Reworking a minibinder against a DUF4430 domain-containing protein, one mutant at a time

The target is a DUF4430 domain-containing protein from Rhodopirellula, possibly one domain of a longer chain.
Target sequence: MIEDYAPTGEVTFDFVIDDETTKSYVVDNVAAGSTLETLMRNLSSPKMEIGGEGTTAFVNSIEGIATNATRGWTYTVDGEFATKGIGTMELNPPTKIVWKYTTFEEATAEKE
The starting binder has 68 residues.
Starting design: SKKEVREIKREIRRILKEARKKGLSKEEARKFVYEEMEKHFPEVLSKPMPEQLFLMLLGFELVKYAQQ
Every structure and every binding outcome below was computed, and nothing was measured in a laboratory.

The first mutant carried Glu51Lys, Leu53Ile and Met56Ile, all on the binder's fourth helix, and was built from the starting design, the first parent. Toward the target, it was predicted to be much the weaker binder. In the parent, Glu51 hydrogen-bonded through its side chain to Thr88 and to the backbone of Gly85, Leu53 lay against Phe81 and Phe104, and Met56 reached Gly72, Thr74, Phe104 and Ala107. The mutant could not be placed reliably on the target, so its new contacts are unknown. Reversing the charge at Glu51 may have hurt, but the three mutations cannot be separated. The parent was kept.

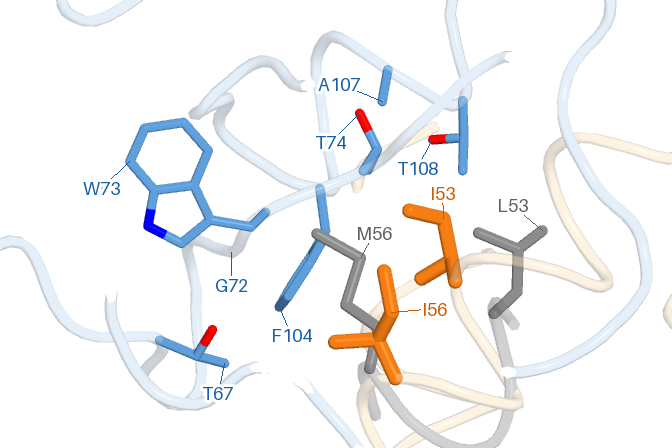
Close-up of Leu53Ile and Met56Ile, with the old side chains in gray, the new ones in orange and target residues Thr67, Gly72, Trp73, Thr74, Phe104, Ala107 and Thr108 in blue. Only one of the repeated predictions is pictured each time, with dashes for its possible hydrogen bonds; a bond that most other predictions lack is treated as absent in the text.

The next mutant combined Tyr34Phe on helix 2 with Leu57Glu and Phe60Leu on helix 4. With the parent as the point of comparison, the predicted binding outcome was a large loss. Phe34 kept Thr56 but lost Thr55. Glu57 still touched the target's Phe104, as Leu57 had, and Leu60 gave up Thr67 while holding Ala69, Thr70 and Arg71. Away from the mutations, Glu27 lost its contacts with Gly51 and Gly52, and Arg30 its hydrogen bond to Asn60. A charged side chain against aromatic Phe104 is a likely contributor, though the mutations came together. The parent stayed in place.

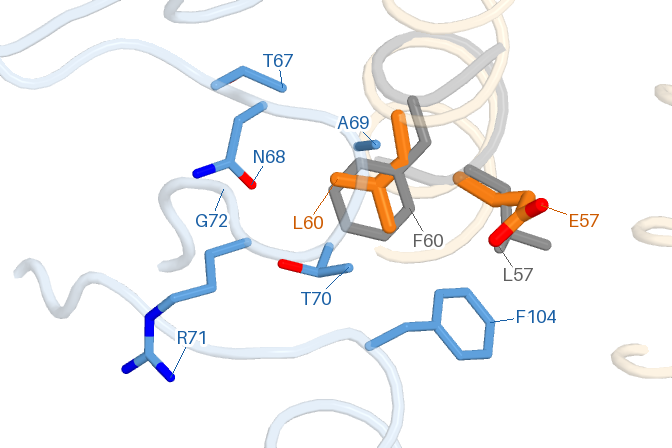
Close-up of Leu57Glu and Phe60Leu, with target residues Thr67, Asn68, Ala69, Thr70, Arg71, Gly72 and Phe104.

Leu57Asn was then tried alone. With this mutation introduced, the model expected looser binding, a plain loss. Both Leu57 and Asn57 met the target at Phe104, so the contact survived while its character changed. Asparagine is polar, and probably suited that aromatic surface less well than leucine. Glu27 also lost its contact with Gly51. The mutation was not carried forward.

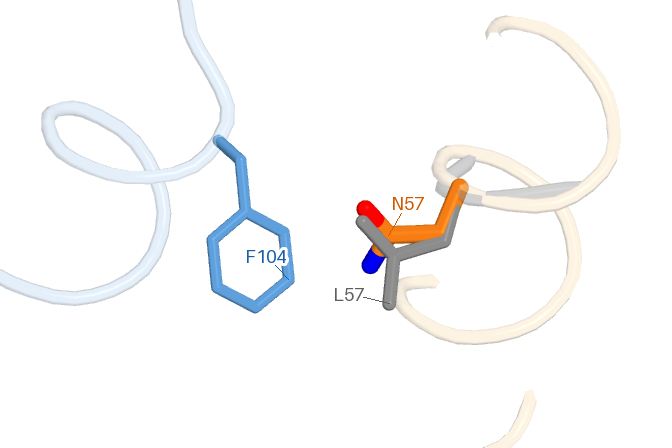
Close-up of Leu57Asn beside target residue Phe104.

Glu27Gln changed a helix 2 residue at the other side of the interface. Following it, the binder was predicted to bind the target about as tightly as the parent. Glu27 had rested on Gly51, with its side chain hydrogen-bonded to the backbone of Gly52. Gln27 held neither contact consistently, and Arg30's hydrogen bond to Asn60 and Leu55's contact with Phe58 disappeared too. The contacts alone would have suggested a loss, so they do not explain the result. Perhaps these polar contacts, exposed to competition from water, were worth little. The parent was retained.

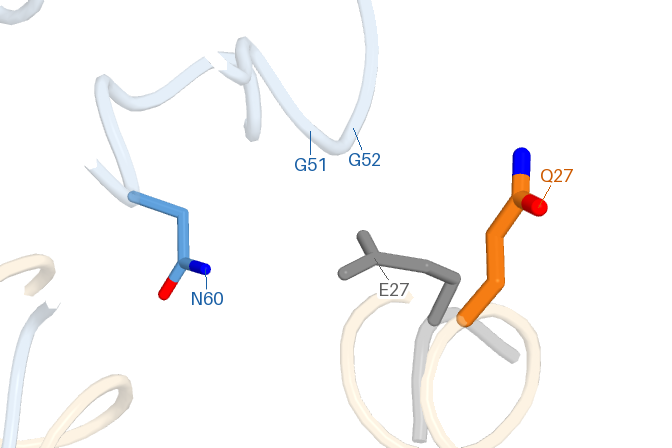
Close-up of Glu27Gln, with target residues Gly51, Gly52 and Asn60.

Gln52Met altered a residue near the start of helix 4. In this mutant, the binder's predicted hold on the target was weaker, by a plain margin. The parent's Gln52 touched Thr74, Tyr75 and Phe81, and its side chain hydrogen-bonded to the backbone of Tyr75 and Ala82. Met52 kept Thr74 and Tyr75 and added Thr83 and Trp99, but lost both side-chain hydrogen bonds. The backbone-to-backbone bond with Thr83 remained. Methionine's side chain cannot replace glutamine's polar bonding, which probably accounts for the loss. Gln52 stayed.

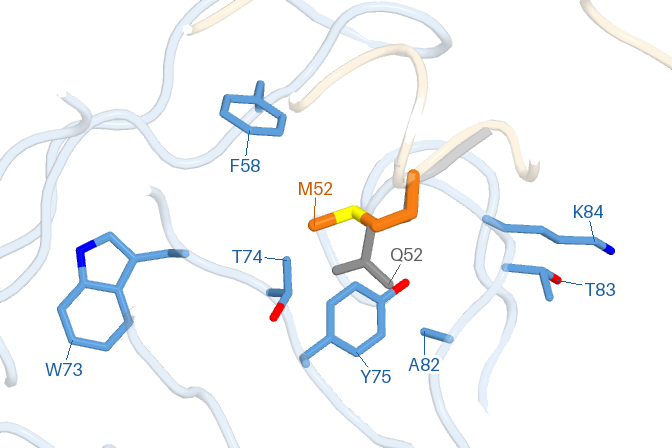
Close-up of Gln52Met, with target residues Phe58, Trp73, Thr74, Tyr75, Ala82, Thr83 and Lys84.

Glu51Ser shortened the neighboring side chain and removed its charge. What followed for predicted binding was no net effect. The backbone bond to Thr83 was unchanged. The serine side chain still hydrogen-bonded to the backbone of Gly85, added a bond to the backbone of Thr83, and lost the one to Thr88. Elsewhere, Glu27 left Gly51 and Arg30 lost its bond to Asn60. A small polar group could apparently do much of glutamate's work here. With no gain, the parent was kept.

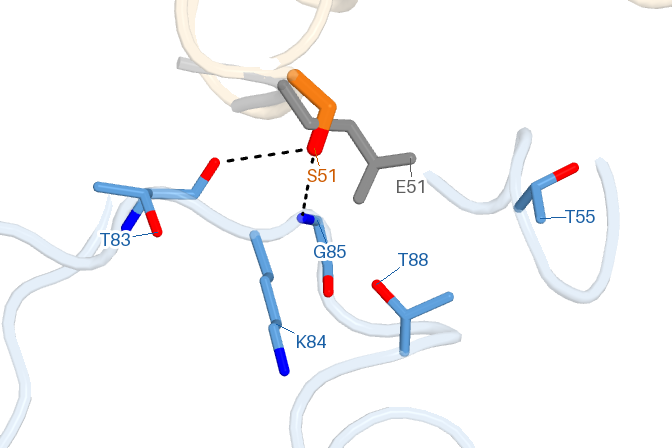
Close-up of Glu51Ser, with target residues Thr55, Thr83, Lys84, Gly85 and Thr88.

Met49Tyr, in the loop before helix 4, was combined with Gln52Tyr and Met56Arg. This mutant was built from the same parent, and toward the target it was predicted to be far the weaker binder. Met49 had touched Phe104, Gln52 had made the polar contacts described above, and Met56 had rested on Gly72, Thr74, Phe104 and Ala107. The prediction settled on no dependable arrangement for the mutant, so its lost and gained contacts cannot be listed. Added bulk at two positions and a new charge at a third are all plausible causes. None was carried forward.

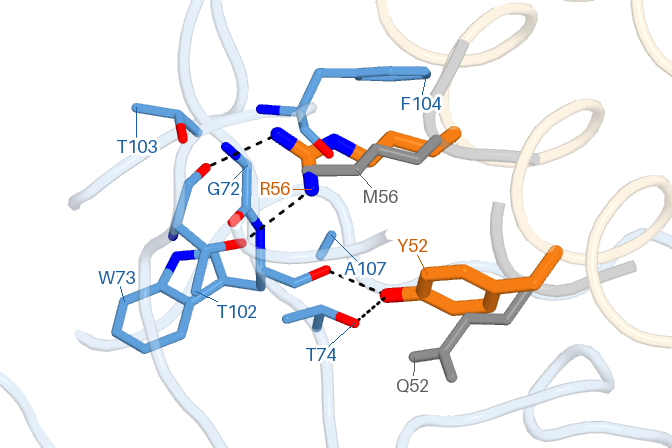
Close-up of Gln52Tyr and Met56Arg, with target residues Gly72, Trp73, Thr74, Thr102, Thr103, Phe104 and Ala107.

Another triple mutant joined Glu27Ala, Gln52Phe and Val63Gly. Measured against the parent, the modelled binding outcome was a large loss. The parent's Glu27 contacted Gly51 and Gly52, Gln52 bonded to the backbone of Tyr75 and Ala82, and Val63, late in helix 4, lay on Thr67 and Asn68. The mutant's pose was again too uncertain to read. Phenylalanine cannot supply glutamine's side-chain hydrogen bonds, but the losses at Glu27 and Val63 may have mattered as well. The parent remained.

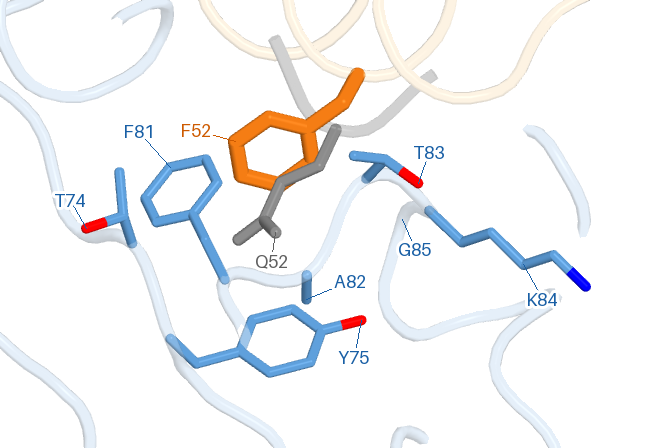
Close-up of Gln52Phe, with target residues Thr74, Tyr75, Phe81, Ala82, Thr83, Lys84 and Gly85.

Leu57Ala returned to the residue facing Phe104. With this single mutation, looser binding was predicted, again a plain loss. Ala57 still touched Phe104, and no other contact was recorded as changing. Alanine is nonpolar like leucine but much smaller, so it probably covered less of the aromatic ring. Leu57 was kept.

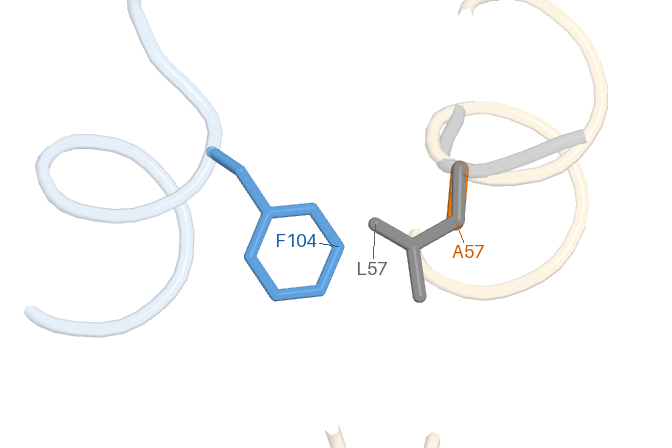
Close-up of Leu57Ala beside target residue Phe104.

Tyr34His and His40Asn, both on helix 2, were made together with Leu53Glu on helix 4. Following these mutations, the binder was predicted to bind about as tightly as the parent. His34 kept Thr56 and lost Thr55, while residue 40 had no lasting target contact before or after. Glu53 still touched Phe81 and Phe104, reached Thr108, and formed a salt bridge with the target's Lys111. Contacts were lost at Glu27, Arg30 and Pro50. The new charge pairing may have offset the loss of leucine's nonpolar surface, although the combination leaves this open. No mutation was carried forward.

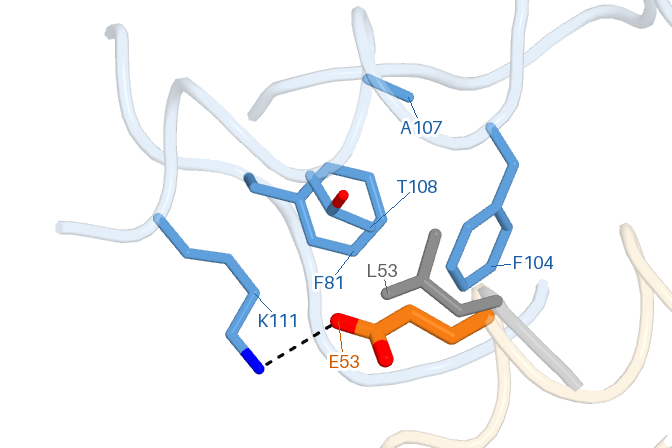
Close-up of Leu53Glu, with target residues Phe81, Phe104, Ala107, Thr108 and Lys111.

Gly59Glu put a side chain on helix 4 where the parent had none. In this mutant, the predicted hold on the target was stronger, by a plain margin. Gly59 had made only marginal contact with Thr67, whereas Glu59 lay against Phe58. Arg30 also gained Gly51 and Gly52 but lost its hydrogen bond to Asn60, and Glu27 left Gly51. The added side-chain contact with Phe58 is a reasonable explanation, though nearby contacts shifted too. Gly59Glu was carried forward, and this mutant became the parent.

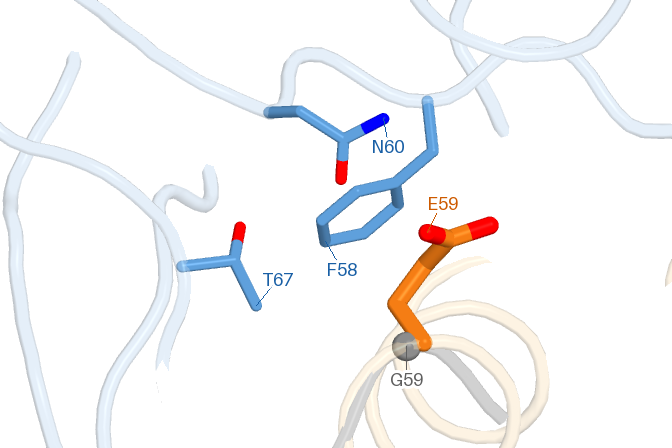
Close-up of Gly59Glu, with target residues Phe58, Asn60 and Thr67.

Gln52Tyr was now tested alone, on the parent containing Glu59. What followed for binding was a predicted impairment, and a large one. Tyr52 touched Phe58, Thr74, Tyr75, Thr83 and Lys84, and its side chain hydrogen-bonded to the backbone of Trp73. It lost Phe81 and the side-chain bonds to the backbone of Tyr75 and Ala82. The backbone bond with Thr83 persisted. More contacts did not mean better predicted binding, probably because the bulky aromatic ring could not reproduce glutamine's polar match. Gln52 was retained.

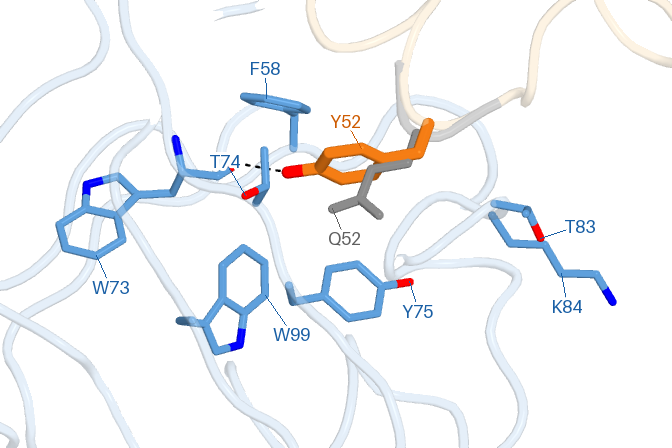
Close-up of Gln52Tyr, with target residues Phe58, Trp73, Thr74, Tyr75, Thr83, Lys84 and Trp99.

Gln52Arg placed a long, positively charged side chain at the same position. Built from the Glu59 parent, this mutant was predicted to be far the weaker binder toward the target. Arg52 kept the hydrogen bond to the backbone of Ala82 and gained one to Thr74, but lost the bond to the backbone of Tyr75. It also touched the target's Lys84, and those like charges probably counted against it. The parent did not change.

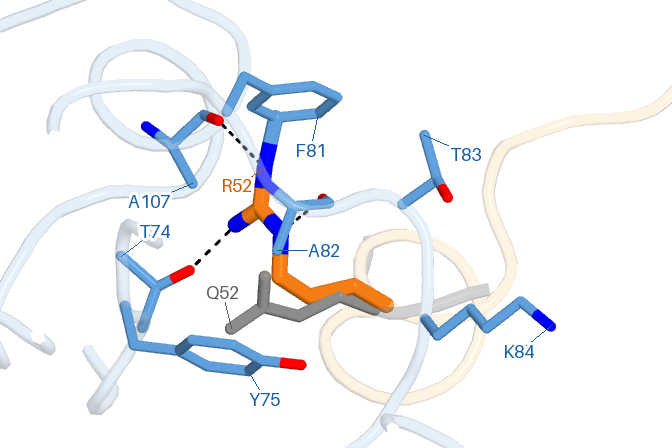
Close-up of Gln52Arg, with target residues Thr74, Tyr75, Phe81, Ala82, Thr83, Lys84 and Ala107.

Met56Arg was also tested alone. Against the parent, the computed binding outcome was a large loss. Met56 had lain on Phe58, Gly72, Thr74 and Phe104. Arg56 kept Phe58 and Gly72, gained hydrogen bonds to Thr102 and to the backbone of Gly72 and Thr102, and lost Thr74 and Phe104. It also came against the target's Arg71. Exchanging a nonpolar side chain for a positive charge beside another positive charge probably cost more than the new bonds returned. Met56 stayed.

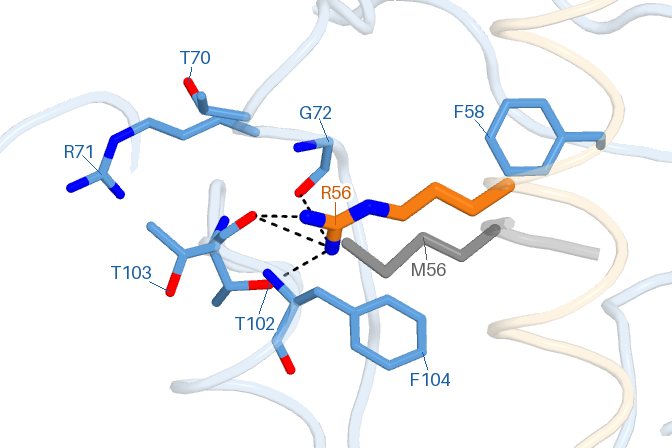
Close-up of Met56Arg, with target residues Phe58, Thr70, Arg71, Gly72, Thr102, Thr103 and Phe104.

Arg30Gln, Gln52Glu and Glu59Tyr were combined next. With all three introduced, much looser binding was predicted. In the parent, Arg30 touched Gly51, Gly52 and Thr56, Gln52 held its usual polar contacts, and Glu59 rested on Phe58. No reliable pose was available for the mutant. Gln52Glu introduced a negative charge where a neutral side chain had fitted, which may have hurt, but the other two mutations could be equally responsible. The parent was kept.

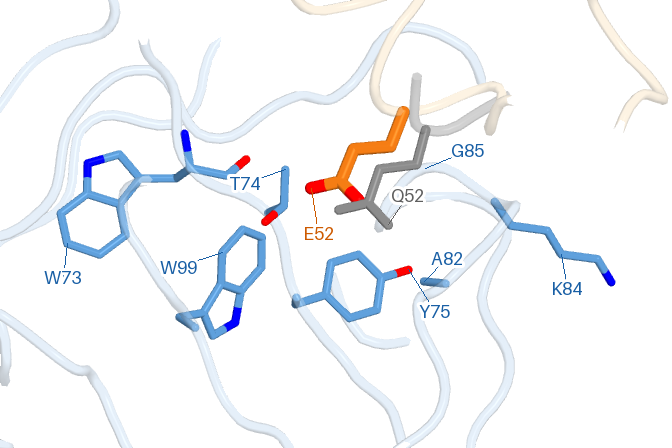
Close-up of Gln52Glu, with target residues Trp73, Thr74, Tyr75, Ala82, Lys84, Gly85 and Trp99.

Val5Thr and Glu11Lys on helix 1 were joined by Pro48Ile on the short helix 3. Following these mutations, the binder was predicted to bind the target more tightly than the parent, by a plain margin. Thr5 touched Phe104 just as Val5 had, and residues 11 and 48 had no lasting target contact before or after. The contacts therefore do not explain the gain, and it cannot be assigned to any one mutation. All three were carried forward with Glu59, giving a new parent.

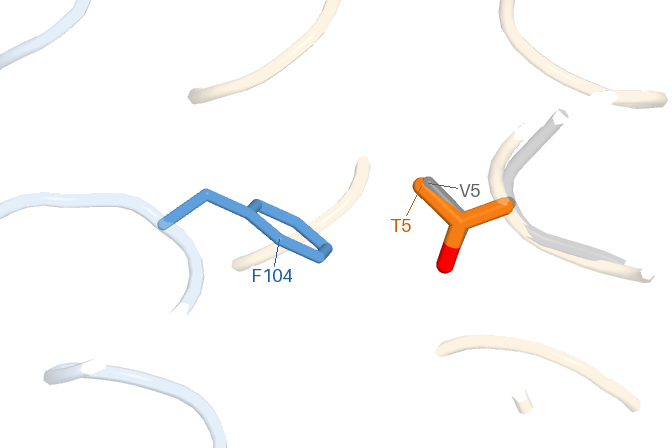
Close-up of Val5Thr beside target residue Phe104.

Glu4Ala removed a charged side chain from helix 1. In this mutant, the binder's predicted hold on the target was essentially unchanged. Neither Glu4 nor Ala4 made a lasting target contact, which fits the neutral result. The mutation was not carried forward.

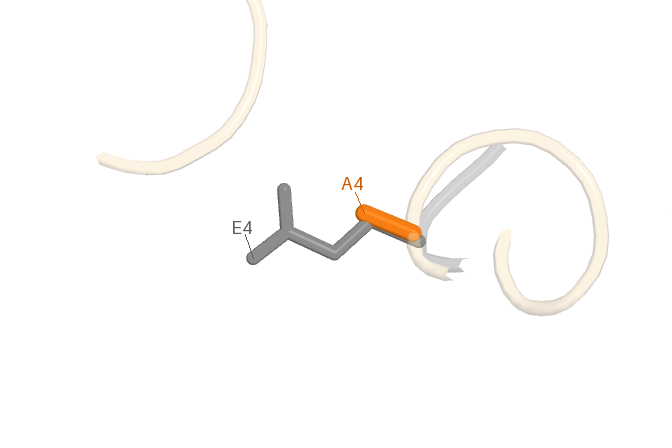
Close-up of Glu4Ala, where no target residue is close enough to be drawn.

The best design overall was therefore the parent carrying Val5Thr, Glu11Lys, Pro48Ile and Gly59Glu, predicted to bind far better than the starting design.
Final design: SKKETREIKRKIRRILKEARKKGLSKEEARKFVYEEMEKHFPEVLSKIMPEQLFLMLLEFELVKYAQQ

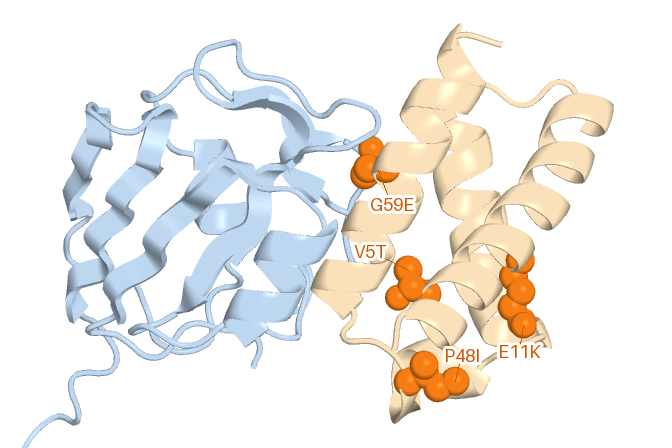
The whole final complex, with the target in pale blue, the binder in pale orange, and the side chains that differ from the starting design shown as orange spheres.

The predictions favor a binder whose fourth helix carries most of the interface. Position 52 was the most demanding: they favor glutamine, whose side chain bonds to the backbone of Tyr75 and Ala82. Methionine, tyrosine and arginine each lost when tested alone, and all three lost the Tyr75 bond. Phenylalanine and glutamate appeared only in losing combinations.

Around Phe104, the predictions favor leucine at 57, since both a polar replacement and a smaller nonpolar one lost, and a nonpolar side chain such as methionine at 56, where arginine lost badly despite new hydrogen bonds. Position 53 looked more permissive: glutamate, able to pair with Lys111, was tolerated within a neutral combination.

At 59, a side chain that reaches Phe58 was favored over glycine, with glutamate the one supported choice. Position 51 seems to need only a polar group, as serine matched glutamate; lysine there remains doubtful, tested only in a losing group. Glutamine at 27 was neutral despite lost contacts, so that position is a poor place to expect large gains. Phe60 and Val63 cover the Thr67 to Arg71 stretch, but their replacements were never tested alone. The benefit from positions 5, 11 and 48 is best kept as a set until the mutations are separated. Above all, the predictions warn against counting contacts: several losing mutants gained new ones while giving up the chemistry that suited the site.